# A nanobody against an Alistipes helix-turn-helix regulator

## The starting design

We begin with a nanobody seated against helices and the C-terminal tail of a helix-turn-helix transcriptional regulator from Alistipes, possibly one domain of the protein. Every structure and outcome here is computed, not measured.

Target: MRDAELFARIEYLMQTEGVYRQNDLTIERLAERLDTNRTYISRAINQQAGKTFSSYVNSYRIDEAVRRLSDVDDDTPLKALAQTLGYNHLQTFYTSFQSAIGMPPSKYREKLLKLHREHQL

Starting nanobody: EVQLVESGGGVVQPGGSLRLSCVASRINFRYTIMAWYRQTPGNQRDWLATITIKSQTKYADSVKGRFTVSRDNAKNTVYLQMNSLRPEDTALYYCRDETRDYWGQGTLVTVSS

This is the structural model for those sequences.
């Protein structure tokens, strides 16, 4: 119950304010913002989402990346997209995306563009 | 690696209906574009329908209005509802992971009186 209330506040910051996009987001900064400590944040995320802090933040970043890359009208260069999502380095974005999706973001975008042209999706 | 298992095939009379299912495993299904194809002997696989991650759909002209593709991300499943079946719909039906280019093994649909 305590973990569920704290997690709901964390989710609000992620979903409503998009704090996952901040390149300097840390568990310590999140704890300070919520007037708590990193142990409580880590436990709340683990108990409620089954994830580490970094994995939890990356899940939000990758979800937005997929939405942006699947939009055929969005041609934002991958480096700019990675920066918008809060990645400090393009390679970190590639590695996180590959791990979550099973292919690099460039190939994902290429595949979606090909499918759009073939089927006007 | 991706595994796709189709089911729901069988023998049906002309004018009948069938619902095919394709269960996906070992993929992030919610981020995957899925499609249905079919193949008759001696021919290449024909594209039938695609469903995107946002559940947008597109159909081949030959099945538009008769077939409906849908998805259930909670069950990692894509469906093909086939109505007003005709003898020329007799084929081996495949689901495909369009994102990673993986195929299922297929399920046989026979439309015969």
């Amino acid at each position: 119950m305590r973990d569920a209330e704290l997690f709901a506040r964390i989710e609000y910051l992620m979903q409503t304010e998009g704090v996952y996009r901040q390149n300097d987001l840390t568990i310590e900064r999140l704890a300070e913002r919520l007037d708590t400590n990193r142990t409580y944040i880590s436990r709340a995320i683990n108990q409620q989402a089954g994830k580490t802090f970094s994995s939890y933040v990356n899940s939000y970043r990758i979800d937005e990346a997929v939405r942006r890359l699947s939009d055929v009208d969005d041609d934002t260069p991958l480096k700019a997209l990675a920066q918008t999502l809060g990645y400090n380095h393009l390679q970190t974005f590639y590695t996180s995306f590959q791990s979550a999706i099973g292919m690099p973001p460039s190939k994902y975008r290429e595949k979606l563009l090909k499918l759009h042209r073939e089927h006007q999706l | 690696e991706v595994q796709l298992v189709e089911s729901g095939g069988g023998v049906v009379q002309p004018g009948g209906s069938l619902r095919l299912s394709c269960v996906a495993s070992r993929i992030n299904f919610r981020y995957t574009i899925m499609a249905w194809y079919r193949q008759t002997p001696g021919n290449q696989r024909d594209w039938l329908a695609t469903i995107t991650i946002k559940s947008q759909t597109k159909y081949a002209d030959s099945v538009k209005g008769r077939f409906t593709v849908s998805r259930d991300n909670a069950k990692n499943t894509v469906y093909l509802q086939m109505n007003s079946l005709r003898p020329e719909d007799t084929a081996l039906y495949y689901c495909r992971d369009e994102t990673r280019d993986y195929w299922g093994q297929g399920t046989l649909v026979t439309v015969s009186s």

Numbering runs sequentially along each chain, without an antibody scheme. In the nanobody's CDR1, R30 forms a salt bridge with target D63, while Y31 hydrogen-bonds to D63 and rests against V66 and I101. CDR2 lies along L121 in the target's tail. In CDR3, T99 meets target M103 and Y108, and D101 pairs with K111.

All edits are in the nanobody, and the partners we name for them are in the target. Each variant is built on, and compared with, the best so far: the working design.

## Y31E + I53V + R100N

Y31 holds D63, V66 and I101, I53 grazes V66, S70 and Y108, and R100 hydrogen-bonds to the I101 backbone. The variant ranks far lower, with no reliable pose. One plausible cause is that glutamate removes the ring and brings negative charge near D63.

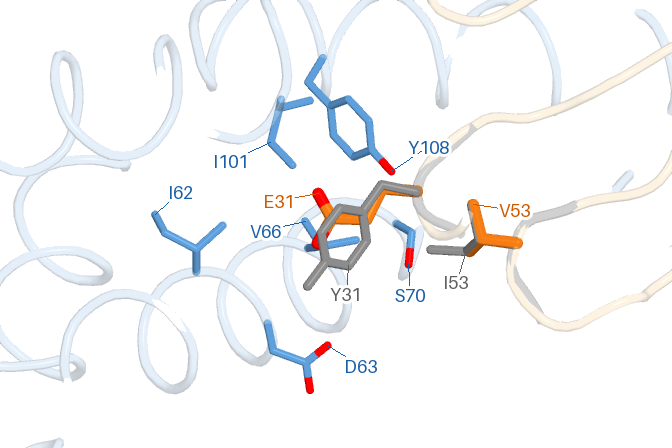
Y31E and I53V laid onto the earlier pose near target D63, V66 and I101, with old side chains gray, new ones orange and target residues blue. The close-ups each come from a single predicted structure, whose polar contacts are dashed; the text counts only contacts that most of the models share.

## Q56V + T57I + K58I

Q56 has no steady partner, T57 brushes L121, and K58 leans on it. The calculation disfavors this variant and cannot place it confidently. Three β-branched, nonpolar residues in a row may suit this stretch of CDR2 poorly.

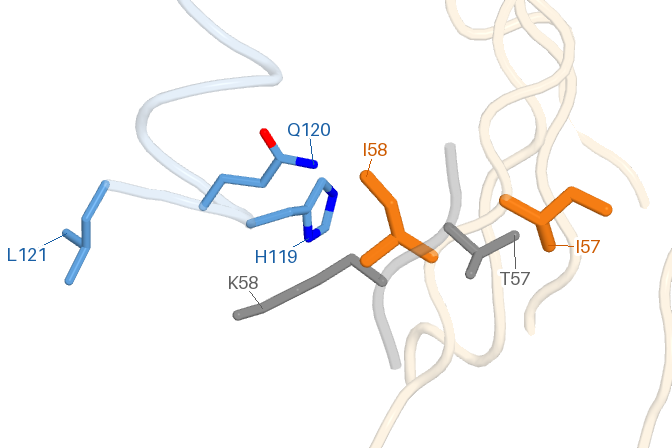
K58I and T57I beside target H119, Q120 and L121.

## N28V + T50Q + T52Y + K58Q

N28 hydrogen-bonds to the A100 backbone, and the other three all contact L121. The modelled interaction gets weaker. Q58 finds the H119 backbone, but valine cannot make N28's bond, and Q50 and Y52 only skim the target. Giving up the grip on L121 probably contributes.

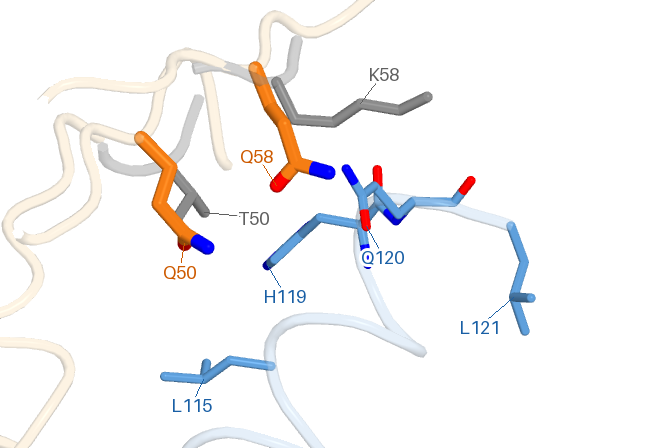
K58Q and T50Q with target L115, H119 and L121.

## R30V + Y31R + T50V + K54N

R30 and Y31 share D63, T50 contacts L121, and K54 lightly meets R67 and S70. These edits are expected to reduce affinity sharply, and no dependable pose emerges. Arginine at 31 might seem a match for D63, but it likely fits poorly between hydrophobic V66 and I101.

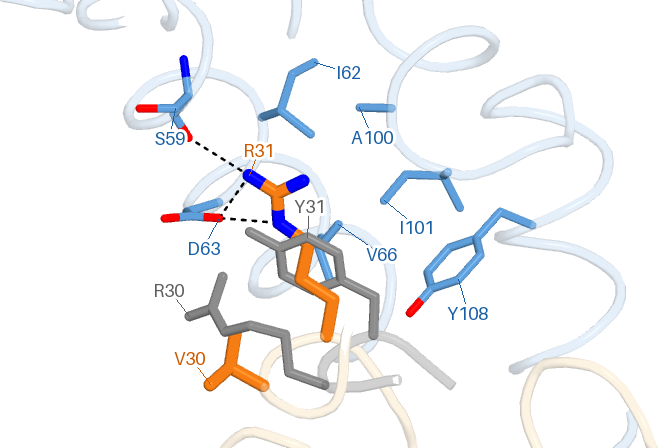
Y31R and R30V around target D63, V66 and I101.

## R30T + Y31R + T52P + K58T

Here the two D63 partners change along with two residues touching L121. The result is computed to be strongly unfavorable, and the binding mode is uncertain. The CDR1 losses could explain this, though proline may also distort CDR2.

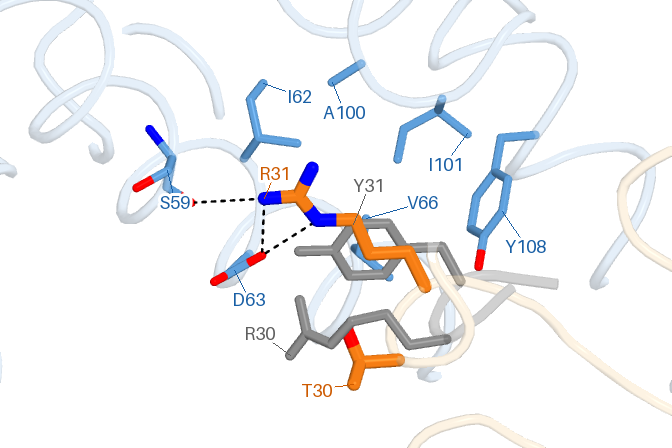
Y31R and R30T near target D63, V66 and I101.

## T52E + Q56R + R100L

T52 sits against L121, Q56 is free, and R100 bonds to the I101 backbone. This variant ranks higher and becomes the working design.

E52 keeps the L121 contact, R56 has no steady partner, and L100 settles against G102. Elsewhere, nanobody W47 and T50 shift to target Q120. Leucine may suit the small loop around G102, but we cannot divide the credit among the edits.

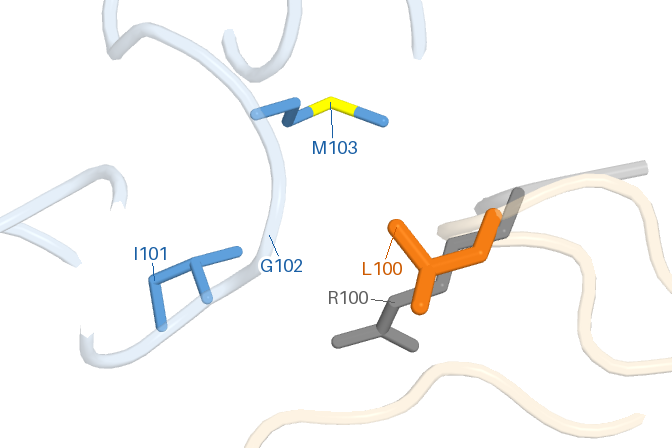
R100L beside target I101, G102 and M103.

## R30Q + Y31F + T99E

R30 and Y31 both bond to D63, and T99 rests on Y108. The modelled interaction becomes much weaker, without a trustworthy pose. Phenylalanine keeps the ring but lacks the hydroxyl, and glutamine lacks the charge, so D63 probably loses its support.

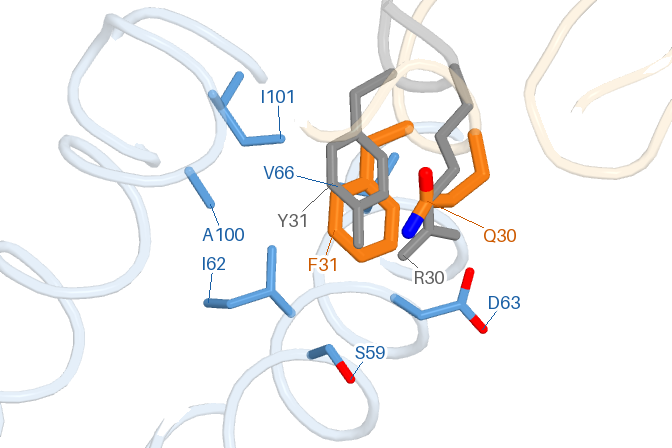
Y31F and R30Q near target D63, V66 and I101.

## Y31W + I33R + E52Y

Y31 lies among I62, D63, V66 and I101, I33 touches L112 and L115, and E52 touches L121. The calculation heavily disfavors the combination and leaves its placement unresolved. A long, charged arginine against two leucines is a reasonable suspect, although all three side chains grow.

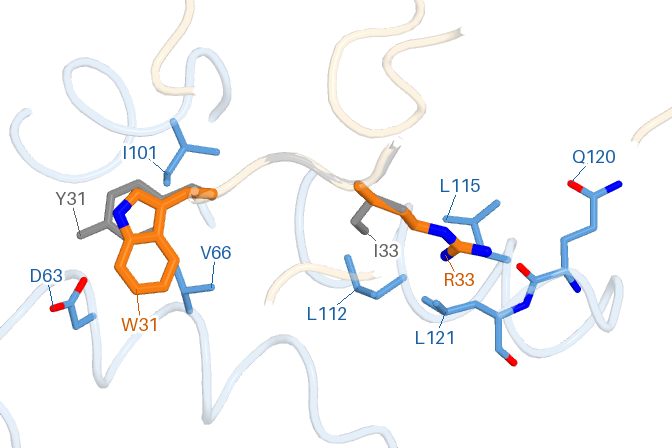
Y31W and I33R laid onto the earlier pose, with target D63, V66, L112 and L115.

## R26Y + R30L + I33F + T99F

R26 bonds to the I101 backbone, R30 pairs with D63, I33 meets L112 and L115, and T99 meets Y108. Affinity is expected to fall.

F99 spreads over M103, Y108, L112 and L115, and F33 reaches L112 and L121. But Y26 and L30 have no steady partners, and nanobody N28 loses its bond to A100. The added hydrophobic contact apparently does not repay the lost polar interactions.

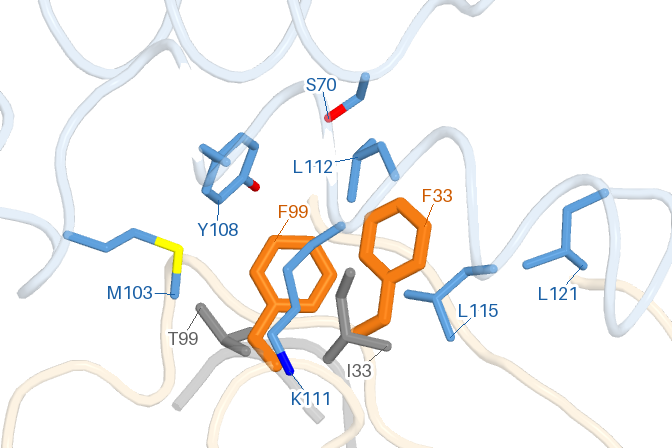
T99F and I33F among target M103, Y108, L112 and L115.

## Y31W + T50Y + K58I + E98T

Y31 occupies its site by D63, T50 bonds to the Q120 backbone, K58 lies along H119 to L121, and E98 touches L115. The variant ranks lower.

W31 still hydrogen-bonds to D63 and extends to S59 and A100, so tryptophan can fit here. Y50 bonds to H119 and T98 keeps L115. However, I58 only brushes H119 and nanobody E52 leaves L121, so a looser hold on the tail may be the cost.

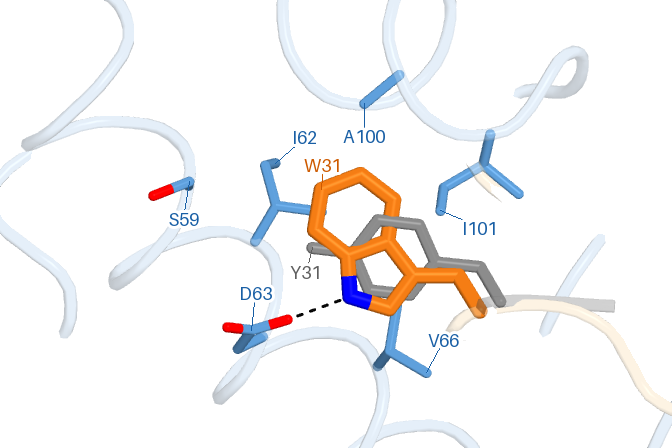
Y31W among target S59, D63, V66 and I101.

## E52V + I53L + K54T + L100M

E52 contacts L121, I53 contacts V66, K54 sits close to the like-charged R67, and L100 rests on G102. The set is computed to be favorable, and we carry it forward as the working design.

L53 now spans V66 and R67, while T54 has no steady partner. V52 and M100 make only glancing contacts. Removing the repulsion with R67 is an attractive explanation, though that edit is not tested alone.

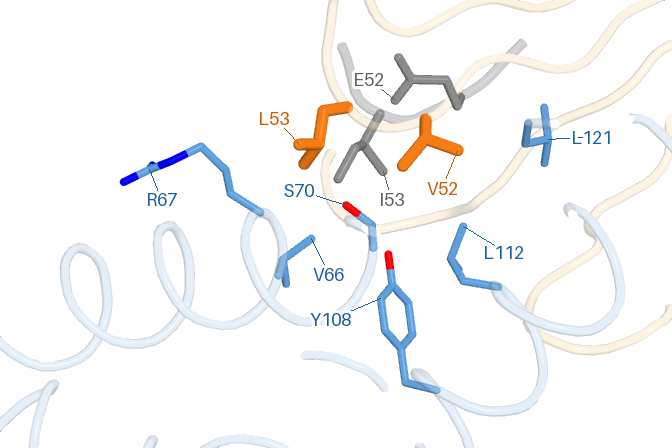
I53L and E52V near target V66, R67, L112 and L121.

## R26L + E98V + D101Q

R26 bonds to the I101 backbone, E98 leans on L115, and D101 forms the salt bridge with K111. The ranking is essentially unchanged, so the working design stays. V98 keeps L115, but the backbone bond and salt bridge both go. They may matter little, or valine may offset their loss.

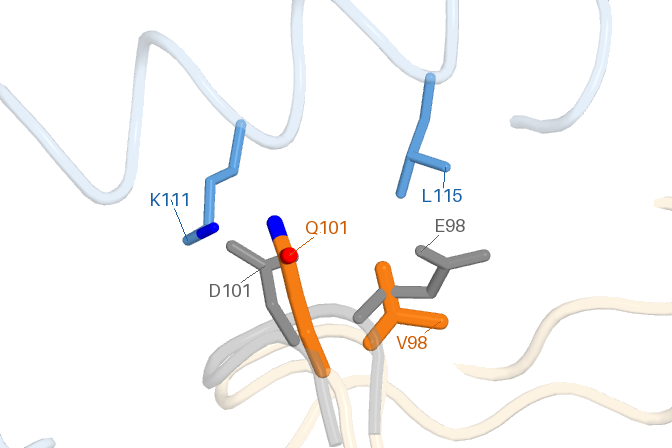
E98V and D101Q beside target K111 and L115.

## N28A + V52T + L53I + S55G

N28 bonds to the A100 backbone, V52 skims S70, Y108 and L112, L53 touches V66 and R67, and S55 is free. The calculation disfavors these edits.

A28 touches I101, I53 retains only V66, and T52 and G55 have no steady partners. Nanobody R26 and R56 also lose their bonds to the target backbone. Several small losses probably add up.

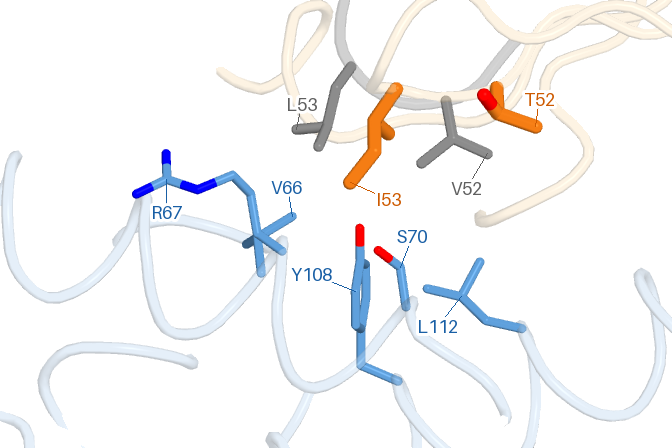
L53I and V52T near target V66, R67 and S70.

## R26D + Y31N + R56L + T99R

R26 bonds to I101, Y31 bridges D63 and its hydrophobic neighbors, R56 now bonds to S70, and T99 touches M103 and Y108. The variant ranks far lower and has no convincing pose. Asparagine is probably too small to replace the ring, though the charge changes may hurt too.

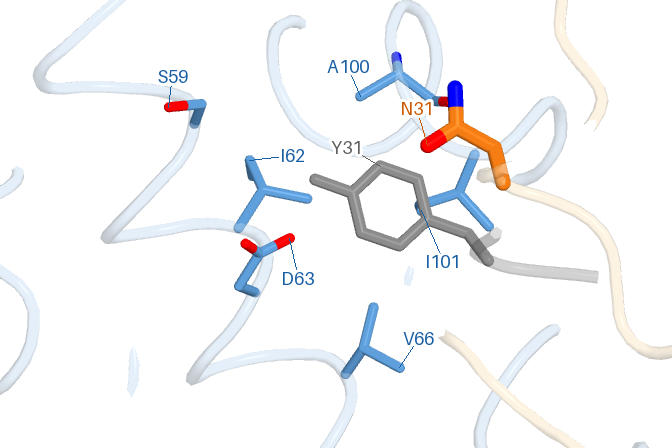
Y31N with target D63, V66 and I101.

## I33V + V52E + S55G + M100L

I33 contacts Y108, L112 and L115, S55 is free, and V52 and M100 touch the target only lightly. These edits are expected to enhance affinity, giving us a new working design.

The pose shifts. V33 keeps L115, L100 remains a light contact, and G55 has no partner. E52 and R56 hydrogen-bond to H116, L53 moves onto L112, and K58 bonds to backbone at L115, H116 and E118. The smaller valine may permit this new seating, with lysine well suited to the carbonyls at a helix end.

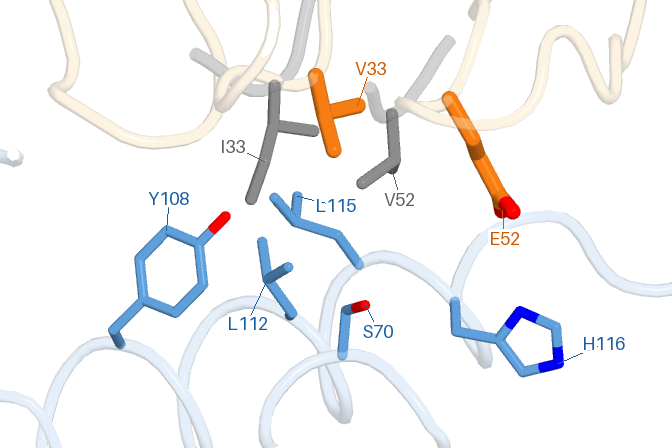
I33V and V52E beside target L112, L115 and H116.

## R30G + Y31D + L53G

R30 and Y31 engage D63, and L53 covers L112. Predicted affinity drops steeply, and the pose cannot be assigned with confidence. The glycines remove contacting side chains, and aspartate likely repels D63.

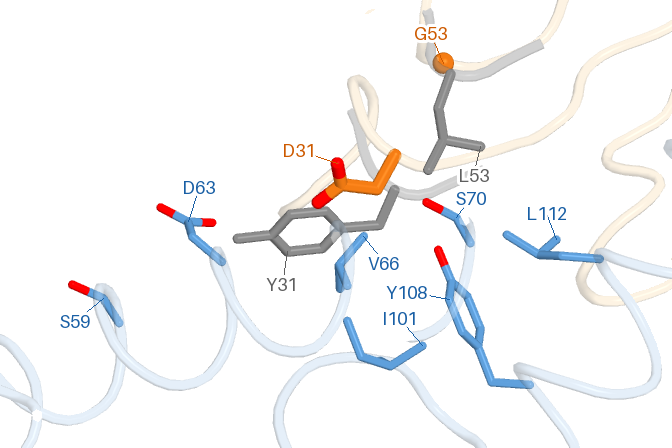
Y31D and L53G laid onto the earlier pose near target D63, V66 and L112.

## R30G + R56Q + K58T + L100F

R30 pairs with D63, R56 bonds to H116, K58 holds the nearby backbone, and L100 grazes I101 to M103. The modelled interaction weakens.

F100 makes fuller contact with that stretch, but G30 and Q56 lack steady partners, and T58 merely brushes H119 and Q120. The shorter, neutral side chains apparently cannot replace the basic ones.

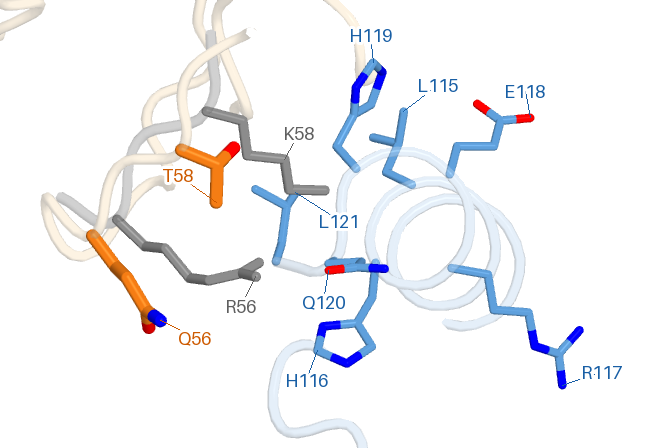
K58T and R56Q near target L115, H116, E118 and H119.

## R30N + E52D + E98Y

R30 pairs with D63, E52 bonds to H116, and E98 rests on L115. This combination is computed to be highly unfavorable.

Y98 contacts K111 and L115, but N30 has no steady partner, D52 trades H116 for L121, and nanobody L53 leaves L112. Losing polar contacts at both ends of the site may explain the size of the drop.

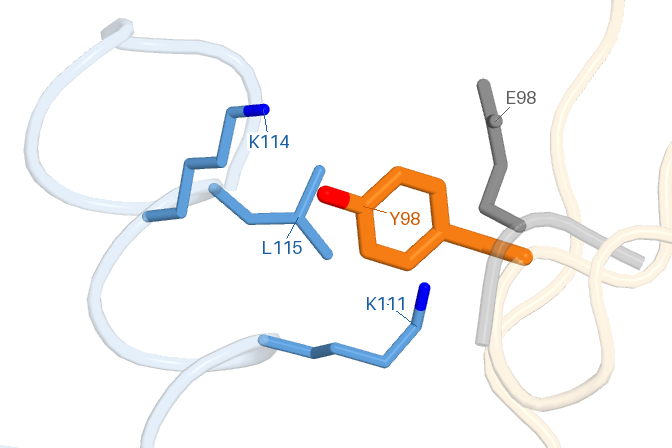
E98Y beside target K111, K114 and L115.

## Y31N + L100G + D101E

Y31 holds D63, V66 and I101, L100 lightly touches the G102 loop, and D101 pairs with K111. The calculation strongly disfavors the variant and finds no secure pose. Position 101 stays acidic, so the lost ring is the likelier cause, perhaps compounded by a more flexible CDR3.

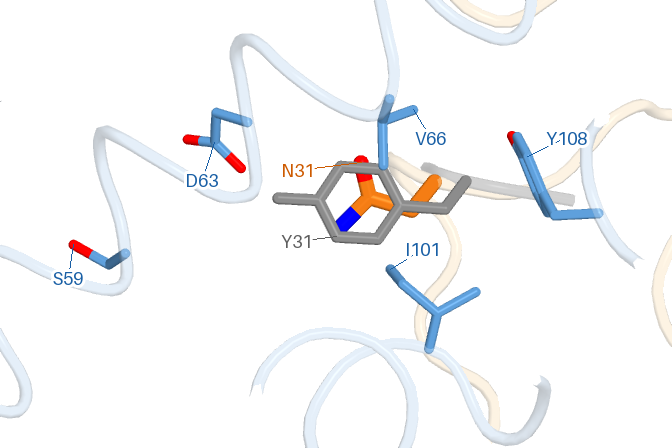
Y31N near target D63, V66, I101 and Y108.

## The final design

The best design overall comes from I33V + V52E + S55G + M100L. Relative to the start, it carries I33V + T52E + I53L + K54T + S55G + Q56R + R100L. It ranks far higher than the start, and its predicted interface is moderately confident.

Final nanobody: EVQLVESGGGVVQPGGSLRLSCVASRINFRYTVMAWYRQTPGNQRDWLATIELTGRTKYADSVKGRFTVSRDNAKNTVYLQMNSLRPEDTALYYCRDETLDYWGQGTLVTVSS

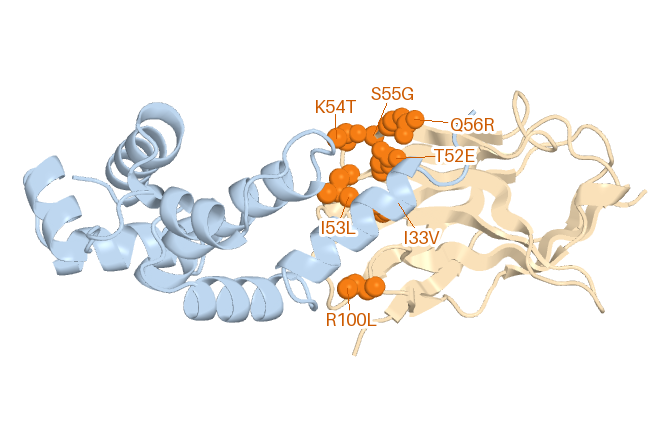
The whole final complex, with the target pale blue, the nanobody pale orange and side chains that differ from the start as orange spheres.

## What this target wants

The predictions favor holding this site at both ends. At target D63, V66 and I101, they favor arginine at nanobody position 30 and, at 31, an aromatic ring that can donate a hydrogen bond. Tyrosine is preferred, although tryptophan keeps the contacts in one variant. Every variant that changes either position ranks lower, always alongside other edits.

Around target H116, they favor long polar side chains: the nanobody's E52, R56 and K58, the last reaching the target backbone. Between the ends, modest hydrophobic residues, V33 and L53, cover target L115 and L112. Nanobody N28 keeps its bond to the A100 backbone, while the salt bridge from D101 to target K111 appears more negotiable.

The predictions argue against small or charged residues at 31, bulky ones at 33, and shortening the side chain at 58. They also suggest keeping positive charge away from target R67, and not trading the polar anchors for extra hydrophobic contact.